Refining a nanobody against N-alpha-acetyltransferase 40

Target, N-alpha-acetyltransferase 40 from Atheliaceae: MGPAAIRKANQASTSQLSADVSAAEVIKDSHYRFTVSNSEELTTEDRKVIWDIFESNMRDMYVKSAFGWDPSSKQEELFDKMSRFILCRMSDDSEGGPLVAYTIFRFDREEGEDVAYCYELQVAESSRKRGLGKALMQKLCSIGSKWRMKKAMLTVLKENTAAVKFYTSTGFAVDPTSPEYQSDEDEDWDDEDQDEEYDYVILSKTL

Starting nanobody: DVQLQASGGGSVQAGGSLRLSCVASQNIFYAYIYGWYRQVPGSQRERVALITAQGDSYAGSVEGRFTISRDNAKNSIYLQMNNLKPEDSAVYYCRAFRPLHYWGQGTQVTVSS

Backbone model:
Amino acid sequence: MGPAAIRKANQASTSQLSADVSAAEVIKDSHYRFTVSNSEELTTEDRKVIWDIFESNMRDMYVKSAFGWDPSSKQEELFDKMSRFILCRMSDDSEGGPLVAYTIFRFDREEGEDVAYCYELQVAESSRKRGLGKALMQKLCSIGSKWRMKKAMLTVLKENTAAVKFYTSTGFAVDPTSPEYQSDEDEDWDDEDQDEEYDYVILSKTL
Amino acid sequence: DVQLQASGGGSVQAGGSLRLSCVASQNIFYAYIYGWYRQVPGSQRERVALITAQGDSYAGSVEGRFTISRDNAKNSIYLQMNNLKPEDSAVYYCRAFRPLHYWGQGTQVTVSS
């Protein structure tokens, strides 16, 4: 899992990454098409839809969180040149159906380990409860495993209890880099004052 | 790649002050959380101070004596340490979180009695 794996993964084309993603699926009697893109391949319309879904799903939680709500900063993060996108579109006879769900991820290193870091997993409200989140996560994990990442990682706000339950039900657990994992419950500087409590958790799944 | 460079450590007598600086090689204004941590040999790193969107927070042992701040124009965060005590002696590290952790090189602070 050394530097060679992460270097190769970061050099992978979207075609190579797409090779491990089932392009067409039927989920609960609806047809979906999955593709992998990078930031340069997204159209202006794709970027707008991706942002609109994120804002609709997450804004209220981010405003109250340690992360805060900064649309400009968040868009720079999401659409960075290193970001990769697994896009889920409703299928018709063409590839042009509406984008309804996505995962944004990067191959990176965390504490000396090569990881597939899930920056976002988002499903449009109208398409929730159909298993799209599970399908997207399975595809991300498949890509991560094929390119020899040690684990899949993500950060989730504790307030997002549905997401926490979803990730734990699919095999994610608290990562050693999470504040809770290394919390100082018996430490000299203490978090017993609660004013300093972290409002997010970092989860991971071995690949 | 974001690189963080910490500086400003040194030796000081108890009761003295030091100001630590951490400069990022590129724009980190959009990081979710900035912070300072410290470590004595044989111990785990401990949180000293954080800047978040909801405000600054401090470990109880340094509250009232240390102040964290940032200068967005200079891509920098700072730790003003006043009324230093021997138990503040440690290697101090800066960190940015977005959402991966970026760590600076440590800077040694030594407080003599």
């Amino acid at each position: 899992m050394g530097p060679a794996a992460i270097r190769k993964a970061n050099q992978a084309s979207t075609s190579q990454l797409s090779a491990d993603v089932s392009a067409a699926e039927v989920i609960k009697d609806s047809h979906y098409r999955f593709t992998v893109s990078n930031s340069e391949e997204l159209t202006t319309e794709d970027r707008k839809v991706i942002w609109d879904i994120f804002e609709s799903n997450m804004r209220d939680m981010y405003v109250k969180s340690a992360f805060g709500w900064d649309p400009s900063s968040k868009q720079e993060e999401l659409f960075d040149k290193m970001s990769r996108f697994i896009l889920c579109r409703m299928s018709d006879d063409s590839e042009g159906g509406p984008l309804v769900a996505y995962t944004i991820f990067r191959f990176d290193r965390e504490e000396g380990e090569d990881v597939a870091y899930c920056y976002e997993l988002q499903v449009a409200e109208s398409s929730r409860k159909r298993g799209l989140g599970k399908a997207l996560m399975q595809k991300l994990c498949s890509i991560g495993s094929k390119w020899r990442m040690k684990k899949a990682m993500l950060t989730v706000l504790k307030e997002n209890t549905a997401a926490v339950k979803f990730y734990t039900s699919t095999g994610f657990a608290v990562d050693p880099t999470s504040p809770e994992y290394q919390s100082d419950e018996d430490e000299d500087w203490d978090d017993e004052d609660q004013d300093e409590e972290y409002d997010y958790v970092i989860l991971s799944k071995t690949l | 790649d974001v690189q963080l460079q910490a500086s400003g450590g040194g030796s000081v007598q108890a009761g003295g002050s030091l100001r630590l600086s951490c400069v990022a090689s590129q724009n980190i204004f959009y990081a979710y959380i900035y912070g300072w941590y410290r470590q004595v040999p044989g111990s785990q790193r401990e949180r000293v101070a954080l800047i978040t969107a909801q405000g600054d927070s401090y470990a109880g042992s340094v509250e009232g004596r240390f102040t964290i701040s940032r200068d967005n124009a200079k891509n920098s965060i700072y730790l003003q340490m006043n009324n230093l005590k021997p138990e503040d002696s440690a290697v101090y590290y800066c960190r940015a979180f977005r959402p991966l952790h970026y760590w600076g090189q440590g800077t040694q602070v030594t407080v003599s009695s």

The target site combines a largely hydrophobic patch (A66, F67, Y200, I202) with acidic residues (E77, D108, E110). Numbering is sequential along each chain, and residues belong to the binder unless marked as the target's.

All structures and outcomes here come from computer prediction, not laboratory measurement. Each step is compared with the parent sequence, the best design so far, and its substitutions are kept only where stated.

Q: What is the verdict on F97V with P99S?

A: Strongly detrimental, by prediction. F97 lies against target F67, T155, Y200 and I202, whereas valine reaches only Y200. S99 adds hydrogen bonds to target E77 and Y117, but the binder shifts. Losing the aromatic ring may outweigh those new bonds.

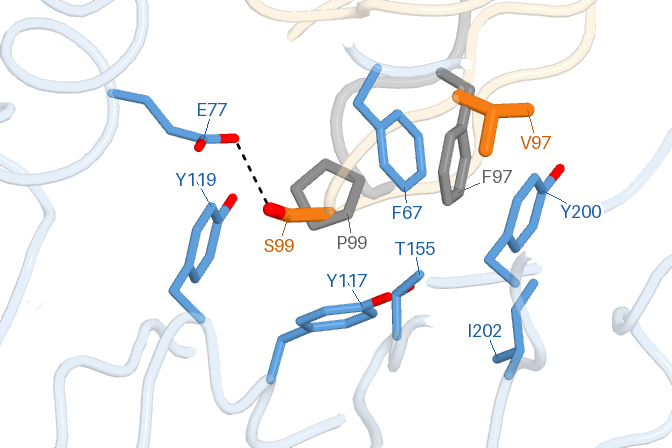
F97V and P99S near target F67, E77, Y117 and Y200, with old side chains gray, new ones orange and target residues blue. Dashes in these pictures mark polar contacts in a single prediction; some don't hold up in repeat predictions, and the text doesn't count them.

Q: Is the Y32E, L100K version a better binder than the parent sequence?

A: No, it is predicted to be far poorer. K100 adds salt bridges to target D108 and E110, but E32 loses the tyrosine's hydrogen bonds to target K74 and E77, and H101 loses its bonds to target E110. Glutamate may also be unwelcome near this acidic surface.

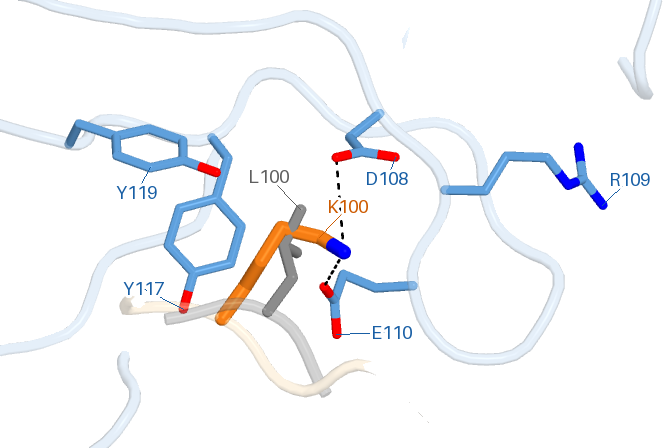
L100K beside target D108, E110 and Y117.

Q: Do I33V and L50I tend to improve or spoil binding?

A: They are expected to spoil it. The shorter V33 keeps target Y200 but loses A66, and I50 gives up leucine's contact with target Y198. Even conservative substitutions seem able to loosen this hydrophobic fit.

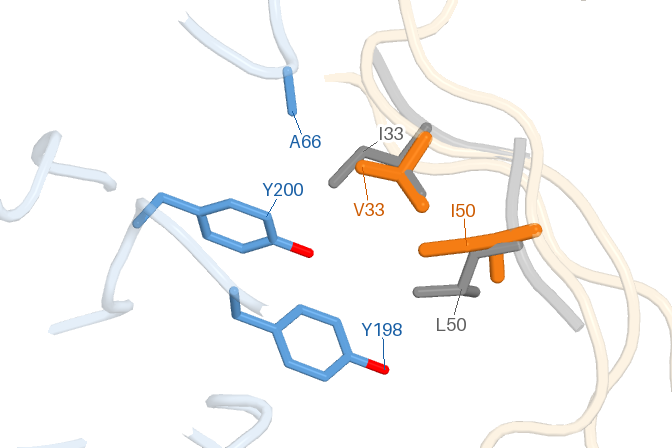
I33V and L50I with target A66, Y198 and Y200.

Q: Are Y32G and F97H tolerated without loss of affinity?

A: No, predicted affinity falls. G32 trades the tyrosine's contacts for a backbone hydrogen bond with target F67. H97 keeps phenylalanine's neighbours and adds hydrogen bonds to target T155 and Y200, yet the binder moves. A polar ring may suit this patch less well.

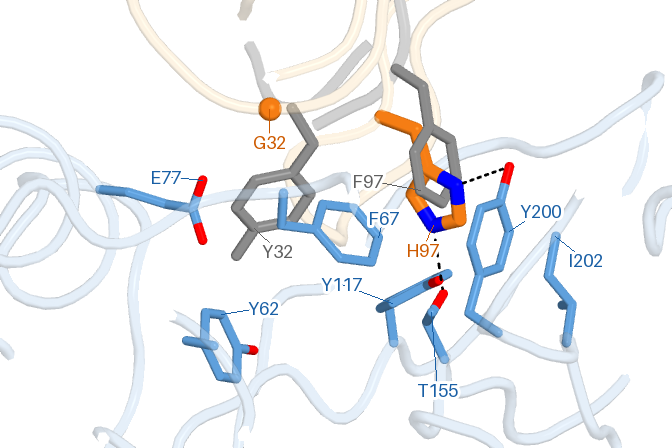
Y32G and F97H among target F67, E77, T155 and Y200.

Q: Would Y32V, A53S and Q54E leave binding unaffected?

A: No, computed binding drops sharply. In the parent sequence, Y32 hydrogen-bonds to target K74 and E77, while A53 and Q54 hold the target backbone at V63, S65 and A66. The variant cannot be placed reliably, so its contacts are unknown, though glutamate lacks glutamine's hydrogen-bond donor.

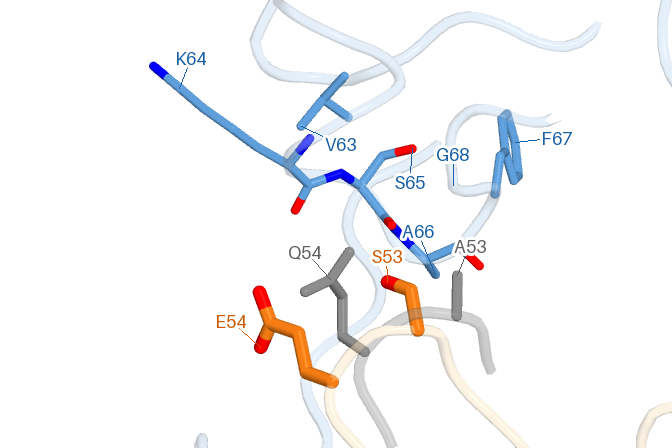
A53S and Q54E, overlaid on the parent pose, near target V63, S65 and A66.

Q: Would L50I, Y58R and H101R count as affinity maturation?

A: No, they severely erode predicted affinity. Beforehand, L50 rests on target Y198, H101 hydrogen-bonds to target E110, and Y58 has no stable partner. The variant's position is too uncertain for contacts to explain the loss.

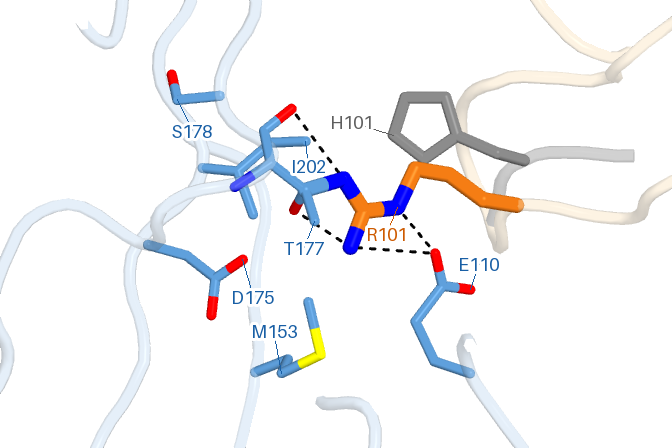
H101R near target E110, T177 and I202.

Q: What is the verdict on Y30S, L100R and H101Q?

A: Beneficial, by prediction, and all three enter the parent sequence. Where leucine offers only packing, R100 forms salt bridges with target D108 and E110 and hydrogen-bonds to the target R109 backbone. Q101 leaves target E110 for T177 and I202, and the S30 backbone bonds to target S73, which Y30 only grazes. Charge matching plausibly helps, although no substitution is isolated.

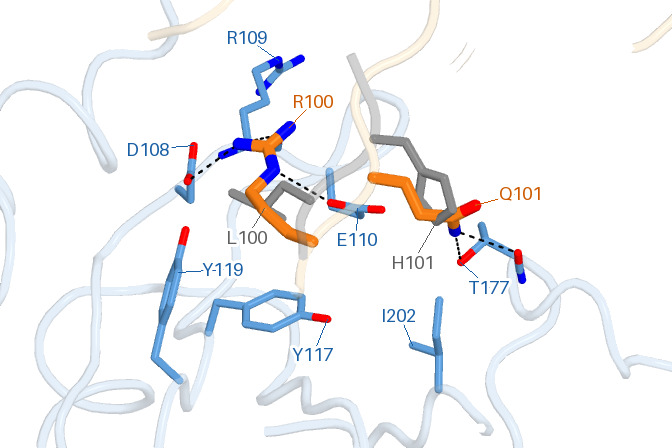
L100R and H101Q with target D108, R109, E110, T177 and I202.

Q: Does the L50V, Q54N, F97Q version bind better than the parent sequence?

A: No, it is modelled as a poorer binder. Q97 hydrogen-bonds to target Y200 but loses T155 and I202. The shorter N54 no longer bonds to the target backbone at V63 and S65, V50 loses a faint contact, and the binder shifts. Reduced reach is a likely cause.

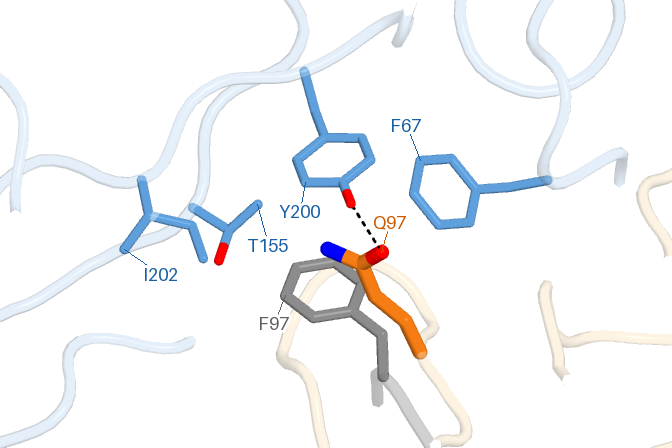
F97Q beside target F67, T155, Y200 and I202.

Q: Do T52R and R100A improve binding or spoil it?

A: They are predicted to spoil it badly, and no dependable arrangement emerges. Alanine cannot make R100's salt bridges to target D108 and E110, and arginine may be too bulky where T52 meets target A66.

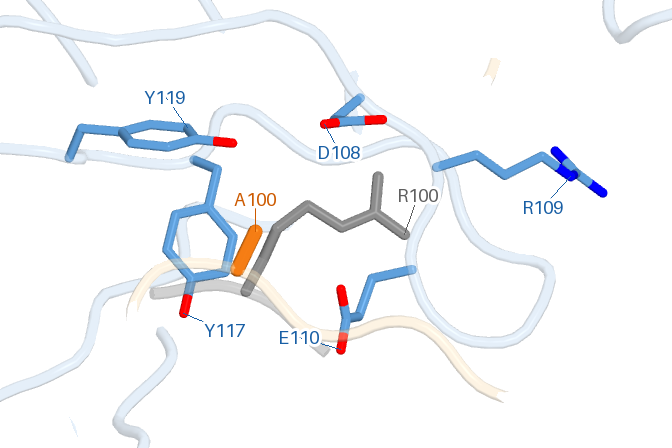
R100A, overlaid on the parent pose, near target D108, R109 and E110.

Q: Are Y58F and Y102R tolerated without loss of affinity?

A: Yes, computed affinity is about the same, and the parent sequence stays. Position 58 has no lasting target contact either way, and R102 loses only the tyrosine's light touch on target D108 and Y119. Both positions appear peripheral.

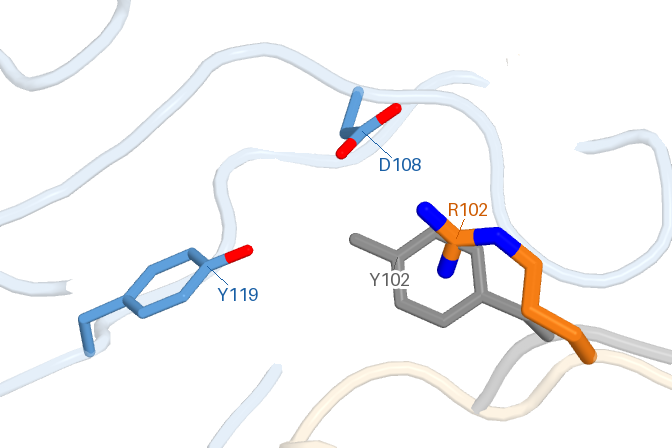
Y102R with target D108 and Y119.

Q: Is it true that I33L and F97V leave binding unaffected?

A: No, binding is expected to drop. L33 exchanges target A66 and Y200 for F67, V97 loses target T155 and I202, and the binder settles differently. Again, valine seems too small to cover this patch.

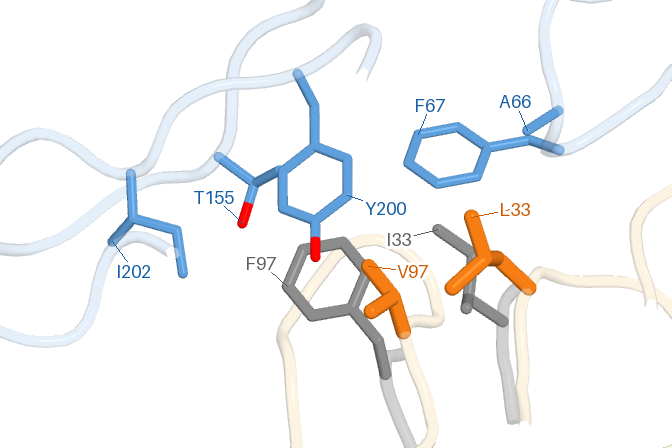
I33L and F97V among target A66, F67, T155, Y200 and I202.

Q: Would Y32I, Q101P and Y102F mature affinity?

A: No, modelled affinity erodes greatly, and the binding geometry becomes uncertain. Isoleucine cannot reproduce Y32's hydrogen bonds to target Y62 and K74. Proline cannot replace Q101's bonds to target T177, and may distort CDR3.

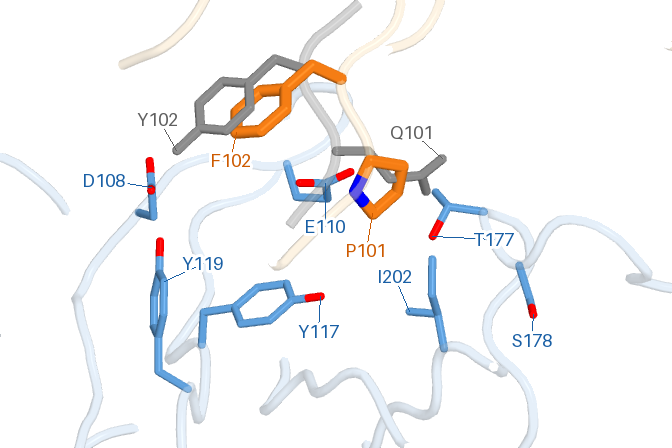
Q101P and Y102F near target D108, Y119, T177 and I202.

Q: What is the verdict on Y32W with F97Y?

A: The prediction is strongly detrimental. W32 loses the tyrosine's hold on target Y62, F67 and K74 and merely brushes target E77. Y97 gains a hydrogen bond to target T155 but loses I202. Aromatic character alone is apparently insufficient, perhaps because these larger side chains fit poorly.

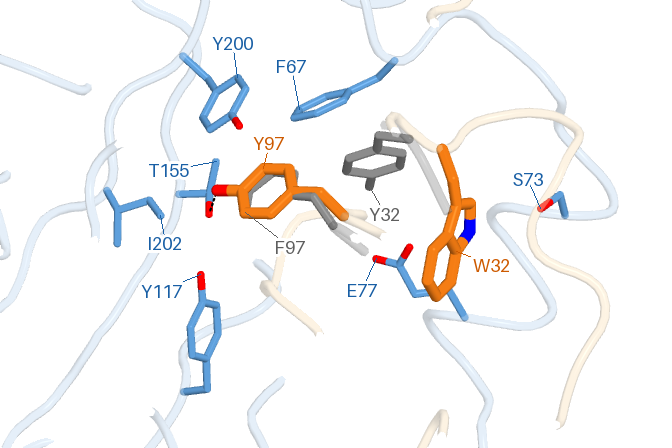
Y32W and F97Y with target F67, E77, T155 and I202.

Q: Is the Y32V, A53V version a better binder than the parent sequence?

A: No, it is computed to be much poorer. V53 keeps the backbone bond with target A66 and adds packing against target A66, F67 and G68. However, V32 only skims target F67 and the binder shifts, so the added packing may not repay the tyrosine's lost hydrogen bonds.

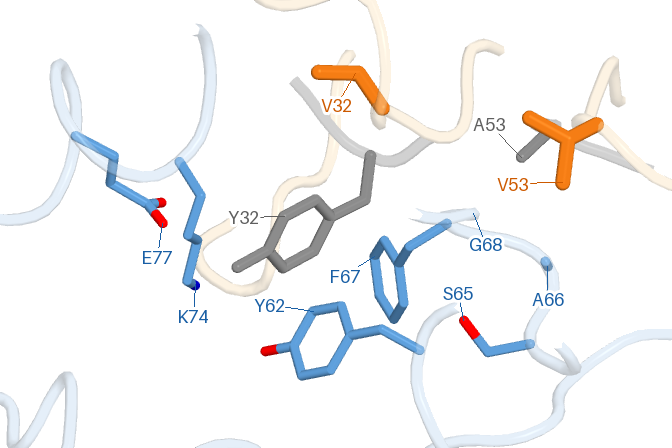
Y32V and A53V near target Y62, A66, F67, G68 and K74.

Q: Do Y32G and P99S tend to improve or spoil binding?

A: They improve predicted binding, and both join the parent sequence. G32 gives up the tyrosine's bonds to target Y62 and K74. Where proline rests against target E77, however, S99 hydrogen-bonds to target K74 and E77, with backbone bonds to target E77 and T155. Serine may be taking over the tyrosine's polar role while glycine makes room. Each appears in an earlier losing step alongside a substitution at F97, which suggests that context matters.

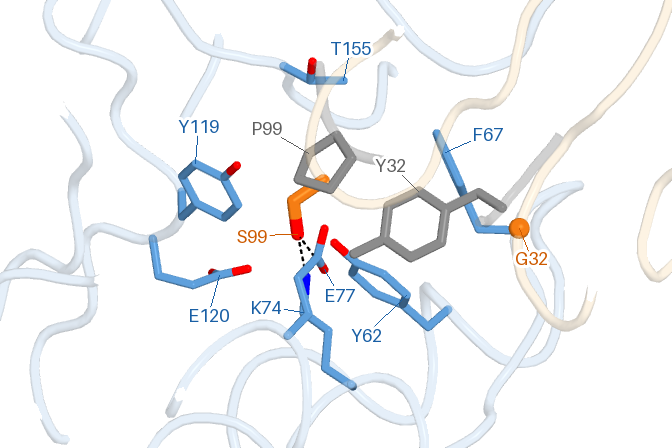
Y32G and P99S among target F67, K74, E77, Y119 and T155.

Q: Are I28V and Y34T tolerated without loss of affinity?

A: Yes, and modelled affinity even improves, so both are carried forward. Neither CDR1 position steadily touches the target, before or after. Elsewhere, R98 gains a salt bridge to target E76, while R45 and Q101 lose polar contacts. The contacts do not clearly explain the gain.

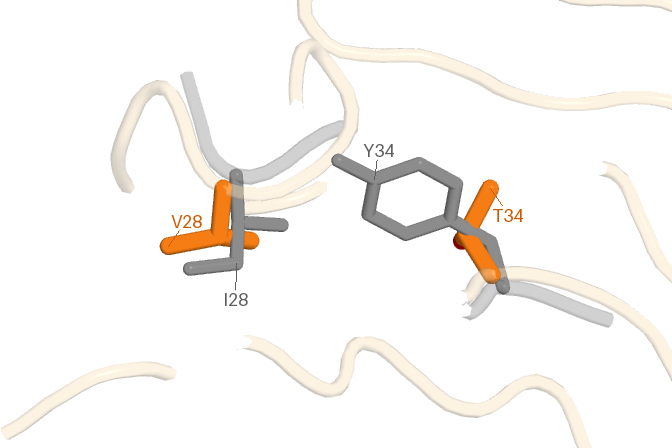
I28V and Y34T, with no target residue close enough to draw.

Q: Would S30R and S99V leave binding unaffected?

A: No, predicted binding drops. R30 replaces a faint contact with target D70 by packing on target S73 and a salt bridge to target E76. V99 sits against target K74 and E77 without serine's hydrogen bonds to them, which probably costs more than the bridge returns.

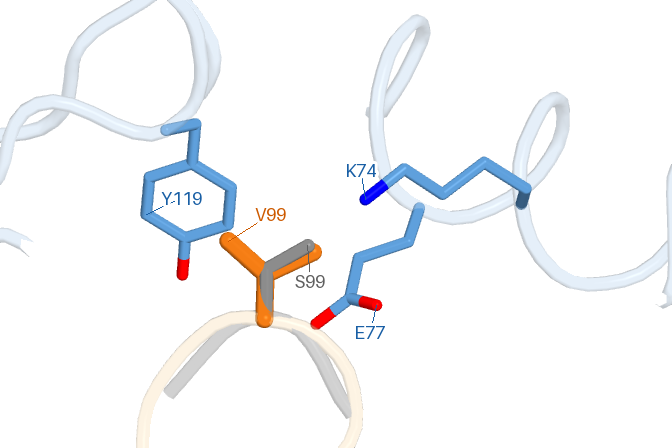
S99V beside target K74, E77 and Y119.

The best design overall: DVQLQASGGGSVQAGGSLRLSCVASQNVFSAGITGWYRQVPGSQRERVALITAQGDSYAGSVEGRFTISRDNAKNSIYLQMNNLKPEDSAVYYCRAFRSRQYWGQGTQVTVSS

It carries I28V, Y30S, Y32G, Y34T, P99S, L100R and H101Q. Its interface is confidently modelled, and it is predicted to bind far better than the starting nanobody.

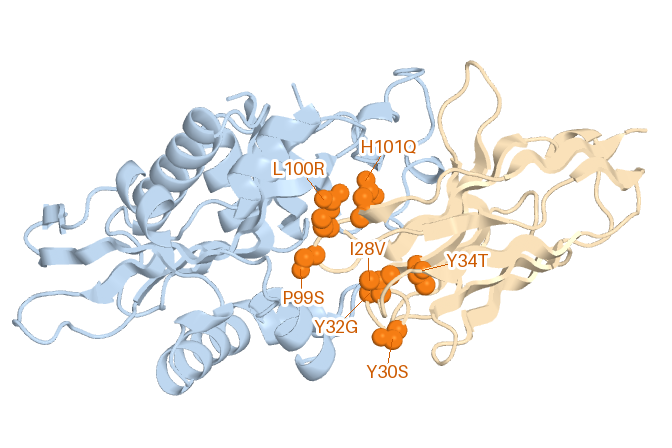
The whole final complex, with the target pale blue, the binder pale orange and side chains that differ from the start as orange spheres.

The predictions favor an interface centred on CDR3. Phenylalanine at 97 covers target F67, T155, Y200 and I202. Arginine at 98 pairs with target E76 and E77, and arginine at 100 with target D108 and E110. Serine at 99, accompanied by glycine at 32, bonds to target K74 and E77, while glutamine at 101 reaches target T177. In support, I33 and T52 pack against target A66, and A53 and Q54 hold the neighbouring target backbone.

The predictions disfavor smaller or more polar residues at 97, valine at 99, alanine at 100, changes at 33, 50 and 52 to 54, and replacing Y32 without serine at 99. Because every step combines substitutions, these preferences are inferences from the pattern as a whole.